How does an antibody grip a surface that mixes oily side chains, exposed backbone and an acidic tail? Nonpolar groups gain from being buried, while polar groups need new partners for the water they give up. This is the problem posed by our target, a bacterial DUF6429 domain-containing protein.

Target sequence: MPIDAAVLALLRLTLHDGRRAWKGFDWDIMDRLHRKGWITDPVGKAKSFAFTDEGLERSEQLLQQLFGKGDEPET

Starting antibody Fv: VH: QVQLVQSGAEVKKPGSSVKVSCKASGGTFKVYFLHWVRQAPGQGLEWMGGIVPVYGYIDYNQRFKGRVTITADESTSTAYMELSSLRSEDTAVYYCARLELYVISGTLRVYWGQGTLVTVSS VL: DIVMTQTPLSLSVTPGQPASISCRSSQSVPDNNYLLSLHWYLQKPGQSPQLLIYFISNRASGVPDRFSGSGSGTDFTLKISRVEAEDVGVYYCMQQILILQTFGQGTKLEIK

A model of the two together, with the target as the first chain:
Amino acid sequence: MPIDAAVLALLRLTLHDGRRAWKGFDWDIMDRLHRKGWITDPVGKAKSFAFTDEGLERSEQLLQQLFGKGDEPET
Amino acid sequence: QVQLVQSGAEVKKPGSSVKVSCKASGGTFKVYFLHWVRQAPGQGLEWMGGIVPVYGYIDYNQRFKGRVTITADESTSTAYMELSSLRSEDTAVYYCARLELYVISGTLRVYWGQGTLVTVSS
Amino acid sequence: DIVMTQTPLSLSVTPGQPASISCRSSQSVPDNNYLLSLHWYLQKPGQSPQLLIYFISNRASGVPDRFSGSGSGTDFTLKISRVEAEDVGVYYCMQQILILQTFGQGTKLEIK
């Protein structure tokens, strides 16, 4: 599921206030992430949602897989 | 050092389409953002949309109502922006901008193309 | 819709004097976030924009330390401690939300 993993990693980069992130992707994707148990219900007026404990862990792993590997500037 | 080189200036008639290219050289970053930003004569900067090329994820400024199509070809390190149903108000310089986010150091690097003038006139 | 409001829209400054540009957003920005953040760009005459300040207060590579950024929530400020002739151009704040970008109207800085 490459698109759902990529979106979860990108949402991690909007992390704020401990476990909240910006609600800004397509409804179908957000609904799938919710059904997978990674984010709270995206339905509602709030502009943000919360990661579940599993969502926090998985998003961190995906972020490190996608961004952390040897990409940093030469010092 | 990343360089972004855009395709040359174009003169178009109303109702036609234009496709601007943006070729990157020197980049080693695999997950980066590529944005298109335009600037009408004497006006400010206006975001048109952006793409994450490695995933093909795209977001658009809804102001353009589906007239903008952004694509990327990673094999040639080239991104494209196509604007359809051109109007005289679309006369502007079109820029590509590449954002490289370094998550560990918390560093952002942004590279801009030289701009492509698109003139829409009868 | 996010609205970014810059003040002033124009500045005329004697060389060596300080300058300050304000940016207000209709959408709050959290501290220390990579994709919910605010950046400053300079566009010198006849040039493409260039990054000055990112993540509210970090200077981009090659940017002199007379430039500083600050702020939180909805209110942000770019300061130039001593304006030099090379600082002329148009300054833009830009709020980033995921991929979405919203620019302020720009502030034109001129030398008196």

All structures and binding effects here come from a prediction model, not from laboratory experiments. Numbering runs sequentially along each chain, with antibody residues marked VH or VL and unmarked residues belonging to the target. Each variant makes one swap in the current lead, the best design so far, and is compared with it.

We begin with VH tyrosine 102 to isoleucine, in CDR-H3. The starting antibody cannot be placed reliably on the target, so the tyrosine's partners are unknown. Predicted affinity falls. The variant's placement is also uncertain, leaving no contacts to explain why.

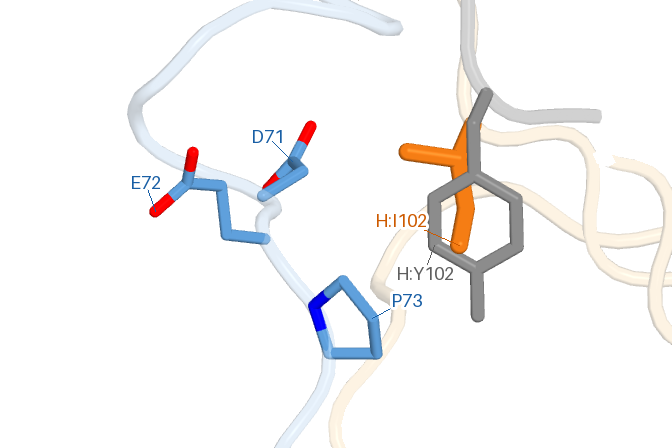
VH tyrosine 102 (gray, old) to isoleucine (orange, new), with target Asp71, Glu72 and Pro73 in blue. Throughout, dashed lines are the polar contacts of just the one model drawn; the text follows the consensus of the predictions, so the two can differ.

VH phenylalanine 33 to tyrosine adds a hydroxyl to a CDR-H1 ring whose contacts are likewise unknown. The swap lowers predicted affinity. With no dependable pose for either design, the cause stays open.

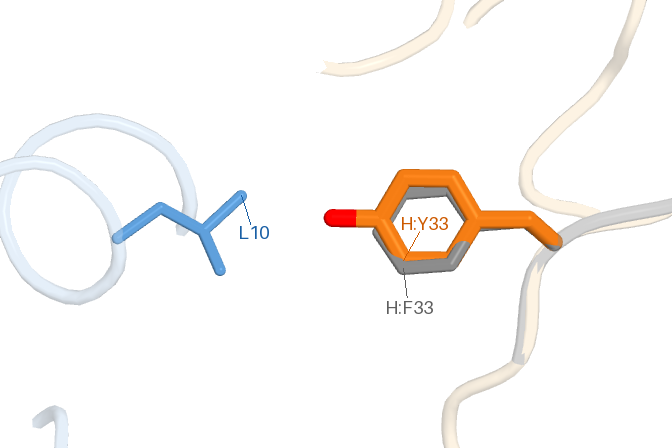
VH phenylalanine 33 to tyrosine near Leu10, with the old binder overlaid on the new pose.

In CDR-H2, VH tyrosine 57 to valine shrinks another residue with no assignable partners. Predicted affinity rises, and this variant becomes the current lead. The complex now has a credible pose, with valine against Ile3, Val7, Leu10 and Phe25. A compact nonpolar side chain probably fits this oily patch better than a long ring with a polar tip.

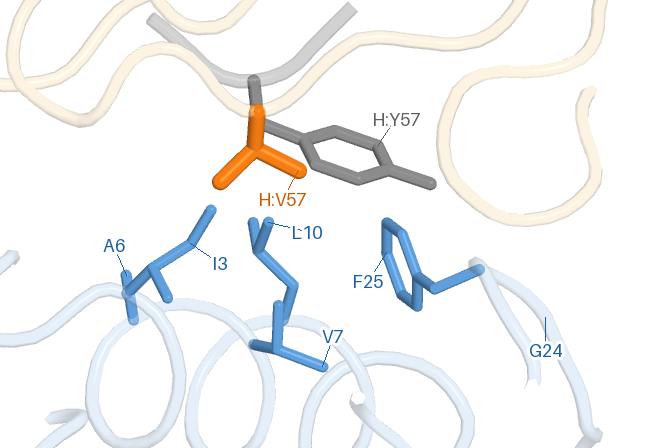
VH tyrosine 57 to valine, with Ile3, Val7, Leu10 and Phe25.

VH serine 105 to glycine alters a CDR-H3 residue that hydrogen-bonds to Glu72 through both backbone and side chain. Predicted affinity falls sharply, and the pose becomes unreliable again. Glycine removes the hydroxyl and may also leave the loop too flexible.

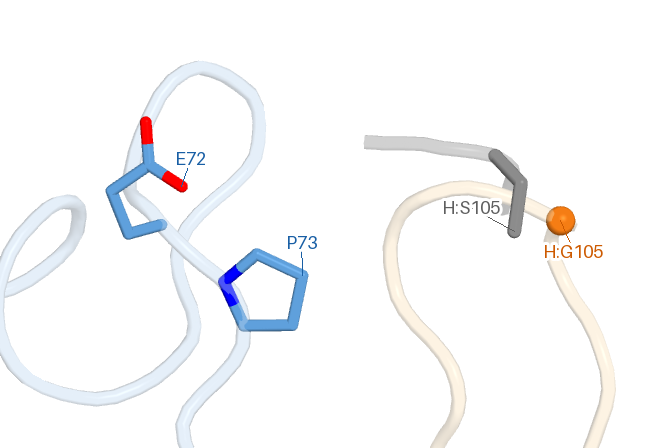
VH serine 105 to glycine, with Glu72 and Pro73.

VL isoleucine 99 to leucine moves a branch in a CDR-L3 side chain that only grazes Phe25. Predicted affinity rises, so the swap is kept. Leucine rests against that ring, suggesting its shape fits better, although VH Arg109 loses contact with Pro73.

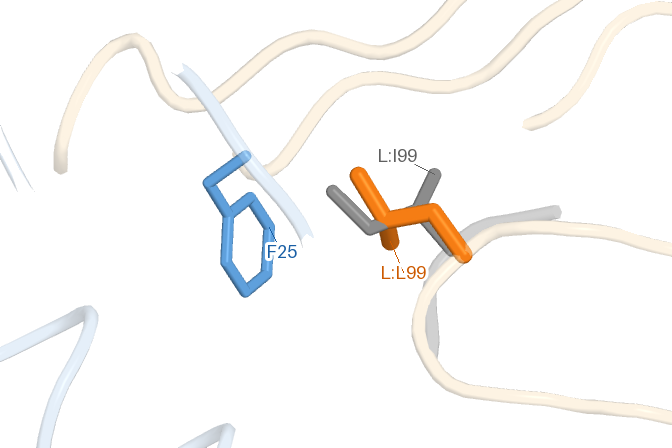
VL isoleucine 99 to leucine, beside Phe25.

Now consider VH serine 105 to tyrosine. In the current lead, the serine has no consistent partner. Predicted affinity is about the same, and serine stays. Tyrosine lies against Glu72, with contacts gained and lost elsewhere. Since so different a residue is tolerated, glycine's penalty may owe more to flexibility than to the missing hydroxyl.

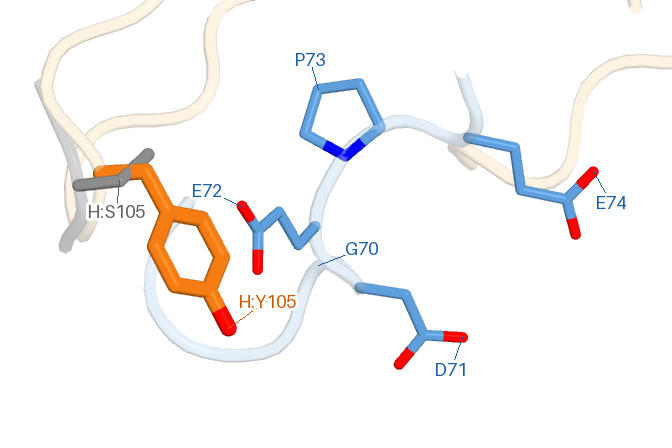
VH serine 105 to tyrosine, with the stretch from Gly70 to Glu74.

VH tyrosine 102 to phenylalanine takes the hydroxyl off a ring touching Asp71 and Glu72. With predicted affinity essentially unchanged, tyrosine remains. Phenylalanine meets Asp71 and Pro73. The ring may be what matters, though isoleucine was tried in an earlier, poorly placed design.

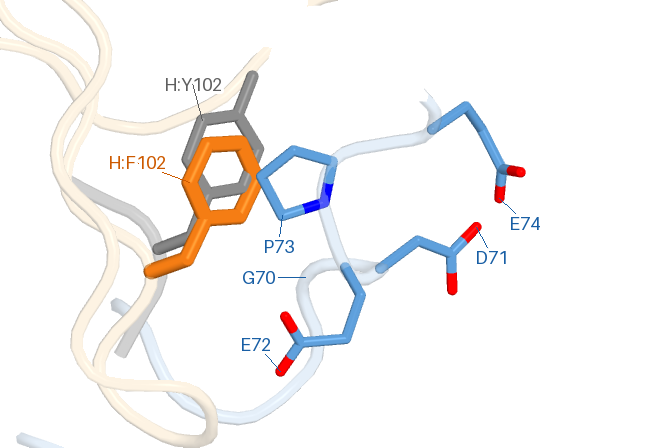
VH tyrosine 102 to phenylalanine, with Asp71, Glu72 and Pro73.

In CDR-L1, VL leucine 36 to asparagine puts an amide where hydrocarbon meets Thr14 and Trp22. Predicted affinity falls. Asparagine only brushes Leu13 and Thr14, and VL Pro30 loses His16. Poorer nonpolar cover for Trp22 is a likely cost.

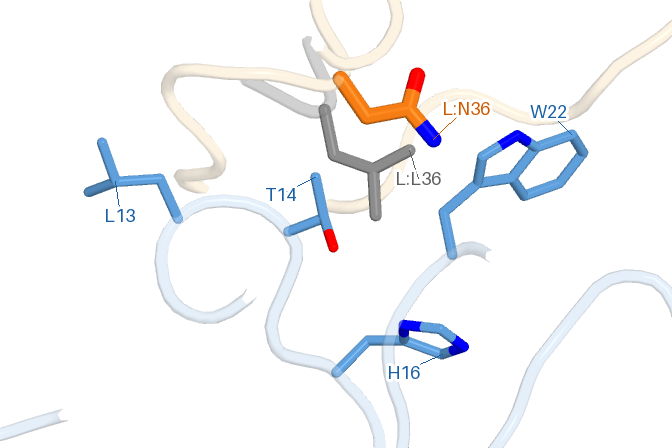
VL leucine 36 to asparagine, with Leu13, Thr14, His16 and Trp22.

VH threonine 107 to asparagine changes a CDR-H3 residue with no lasting hold on the target. Predicted affinity holds about level, and the swap is not kept. Asparagine finds no regular partner either, which probably explains the indifference.

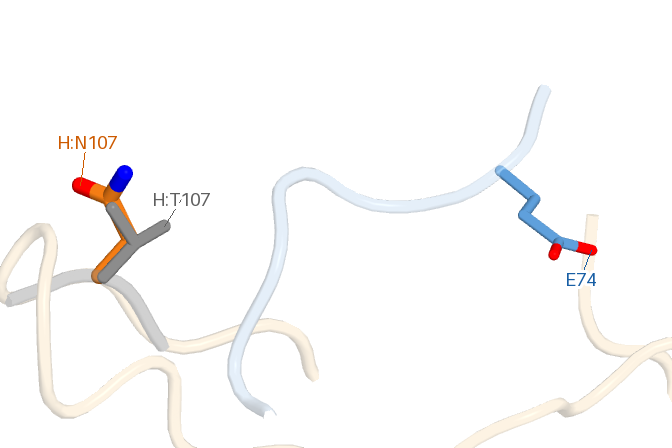
VH threonine 107 to asparagine, with Glu74.

VL leucine 35 to valine shortens a CDR-L1 residue that touches Leu10 and Leu13 and hydrogen-bonds to Leu13, backbone to backbone. The fall in predicted affinity is large. Valine keeps that bond and touches Leu13 and Thr14, but misses Leu10, while VL Asn33 loses Thr14 and Leu15. Shorter reach and branching next to the backbone may shift the loop.

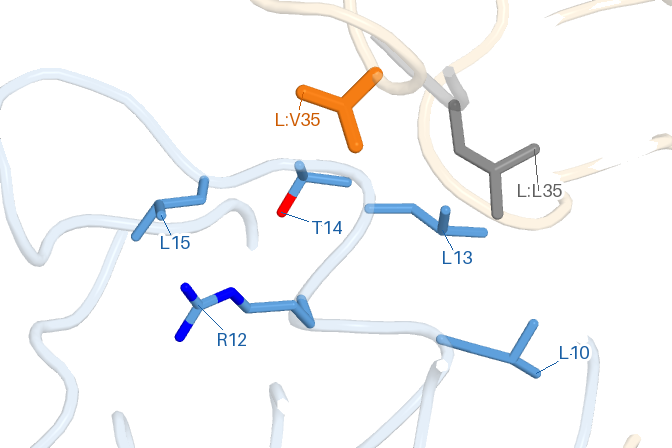
VL leucine 35 to valine, with Leu10, Leu13 and Thr14.

VL leucine 35 to histidine offers a polar ring in place of the same contacts with Leu10 and Leu13. Predicted affinity falls, though less than with valine. Histidine touches Leu13 but loses both Leu10 and the backbone bond. Both replacements also cost VL Asn33 its bond to Leu15, so leucine seems to help seat the loop.

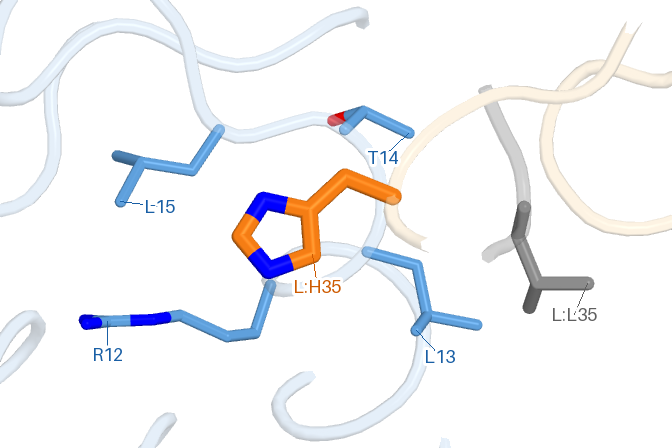
VL leucine 35 to histidine near Arg12 through Leu15, with the old binder overlaid on the new pose.

In CDR-L3, VL isoleucine 97 to tryptophan enlarges a side chain resting on Trp22. Predicted affinity falls steeply. The new ring still meets Trp22 and adds a hydrogen bond to the Lys23 backbone, but VL Gln27 loses Trp22, VH Leu101 loses Leu13, and VH Asp59 approaches the like-charged Asp26. The bulk appears to disturb the wider interface, outweighing a local gain.

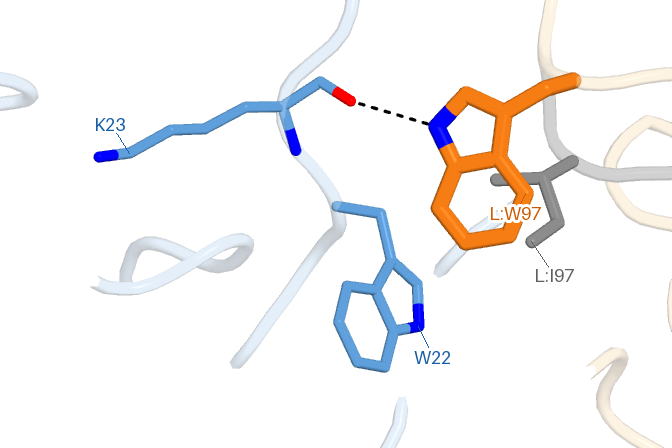
VL isoleucine 97 to tryptophan, with Trp22 and Lys23.

VH arginine 109 to alanine removes a charged CDR-H3 side chain that skims Pro73 and Glu74. Little happens to predicted affinity, and arginine is retained. Alanine makes no persistent contact, suggesting that this position contributes little.

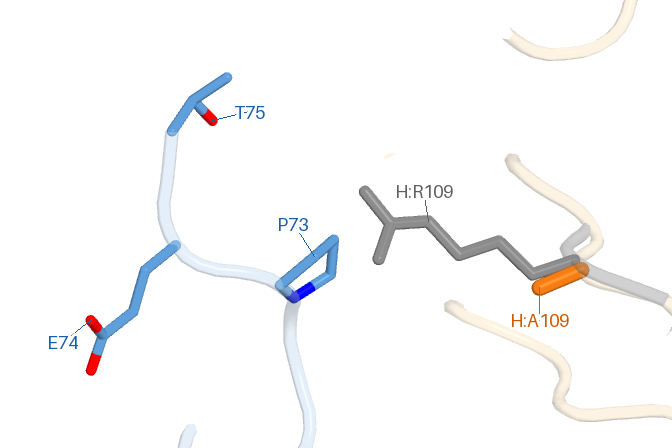
VH arginine 109 to alanine, with Pro73, Glu74 and Thr75.

VH phenylalanine 29 to arginine places a charge in CDR-H1, where the ring has no stable target partner. Predicted affinity rises, giving a new current lead. Arginine lies against Asp71, while VH Arg109 regains Pro73 and VH Phe33 loses Phe67. A long, positive side chain plausibly complements the acidic tail.

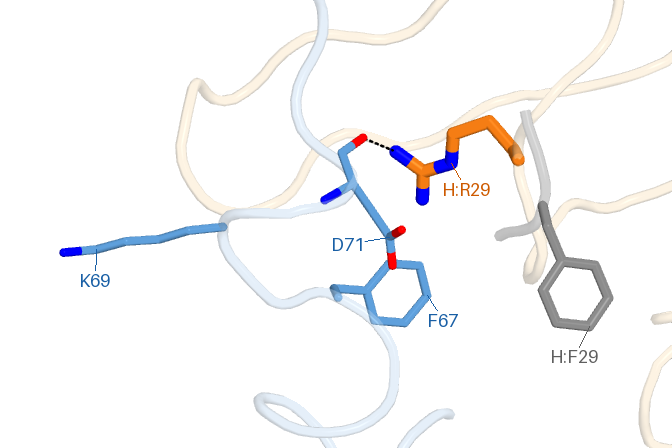
VH phenylalanine 29 to arginine, with Phe67, Lys69 and Asp71.

VL leucine 99 to tryptophan enlarges the residue sitting against Phe25. This raises predicted affinity and is carried forward. Tryptophan covers Gly24 and Phe25 and hydrogen-bonds to the Gly24 backbone. Elsewhere, VH Tyr55 and VL Asp31 gain bonds to the backbones of Met1 and Asp17, respectively. Because Gly24 has no side chain, it probably leaves room for a broad ring and access for that ring's NH.

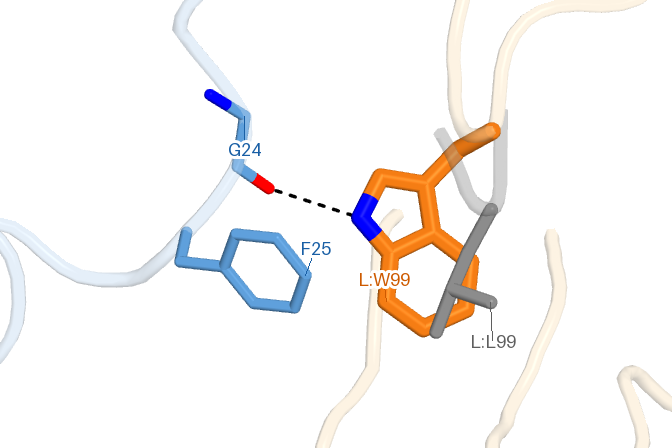
VL leucine 99 to tryptophan, with Gly24 and Phe25.

VH isoleucine 104 to aspartate changes a CDR-H3 residue that touches Lys69 and Glu72 and bonds to Glu72 through its backbone. Predicted affinity scarcely moves, so isoleucine stays. Aspartate hydrogen-bonds to Gln64 and touches Gly68, while VH Arg29 trades Asp71 for Phe67 and Lys69. The gains and losses seem to cancel.

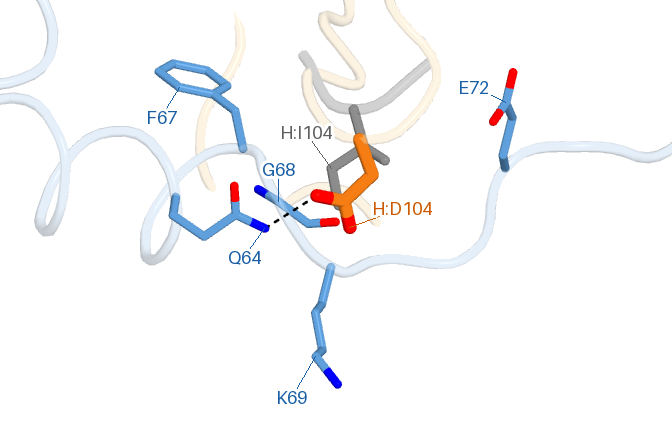
VH isoleucine 104 to aspartate, with Gln64, Gly68, Lys69 and Glu72.

VL tyrosine 34 to histidine puts a smaller ring where CDR-L1 leans on Leu13. A large fall in predicted affinity follows. Histidine still touches Leu13, so the local contacts do not explain it. Distant losses, including VH Tyr55 with Met1 and VH Val57 with Ile3, hint at a shifted pose.

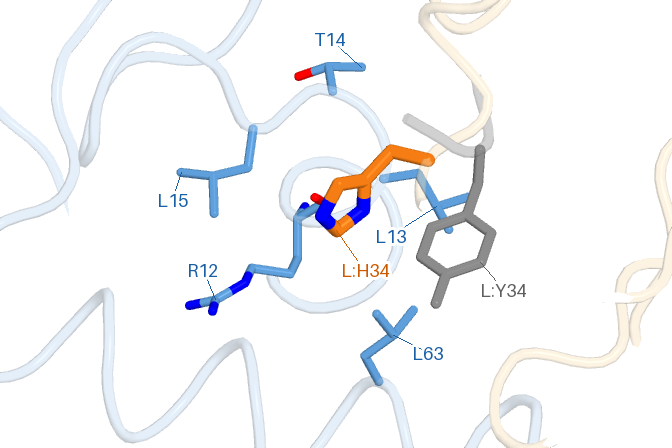
VL tyrosine 34 to histidine, with Arg12 through Leu15 and Leu63.

VH arginine 29 to tryptophan replaces a residue that now both touches Asp71 and hydrogen-bonds to its backbone. Predicted affinity falls a long way. Tryptophan lies against Gly70 and Asp71 without that bond, and VH Tyr55 loses Met1 and Ile3. Both aromatic residues tried here trail arginine, suggesting that charge and hydrogen bonding count for more than ring area.

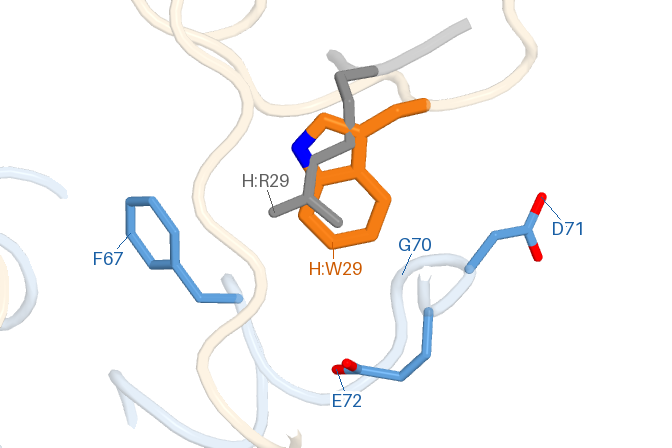
VH arginine 29 to tryptophan, with Phe67, Gly70, Asp71 and Glu72.

The best design overall combines VH tyrosine 57 to valine, VH phenylalanine 29 to arginine and VL isoleucine 99 to tryptophan, by way of leucine. Its predicted affinity is far above that of the start, and its interface is modelled with confidence.

Its sequence: VH: QVQLVQSGAEVKKPGSSVKVSCKASGGTRKVYFLHWVRQAPGQGLEWMGGIVPVYGVIDYNQRFKGRVTITADESTSTAYMELSSLRSEDTAVYYCARLELYVISGTLRVYWGQGTLVTVSS VL: DIVMTQTPLSLSVTPGQPASISCRSSQSVPDNNYLLSLHWYLQKPGQSPQLLIYFISNRASGVPDRFSGSGSGTDFTLKISRVEAEDVGVYYCMQQILWLQTFGQGTKLEIK

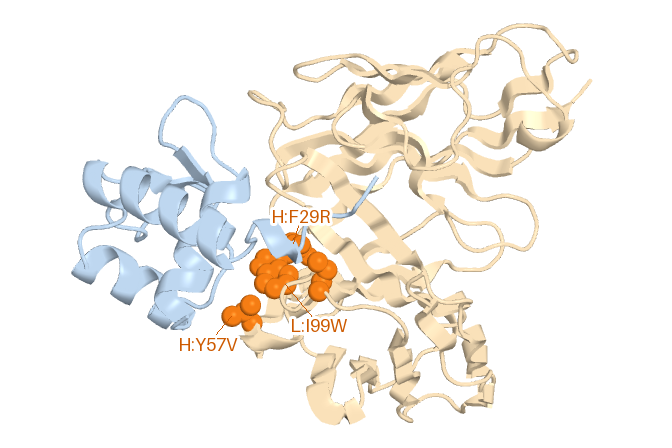
The whole final complex, with the target pale blue, the binder pale orange and side chains that differ from the start as orange spheres.

The predictions favor a binder that covers this target's nonpolar surface with closely fitted side chains. That means compact valine at VH 57 against Ile3 and Phe25, and a broad, hydrogen-bonding tryptophan at VL 99 over Gly24 and Phe25. Around Leu13, Thr14 and Trp22, they favor VL Tyr34 together with aliphatic VL Leu35, VL Leu36 and VL Ile97. Along the acidic tail, they favor arginine at VH 29 and probably an aromatic ring at VH 102, while VH 104, VH 107 and VH 109 tolerate the swaps tried.

The modelled choices to avoid are glycine at VH 105, tyrosine at VH 33 or VH 57, aromatic rings at VH 29, tryptophan's bulk at VL 97, and smaller or more polar residues at VL 34 to 36.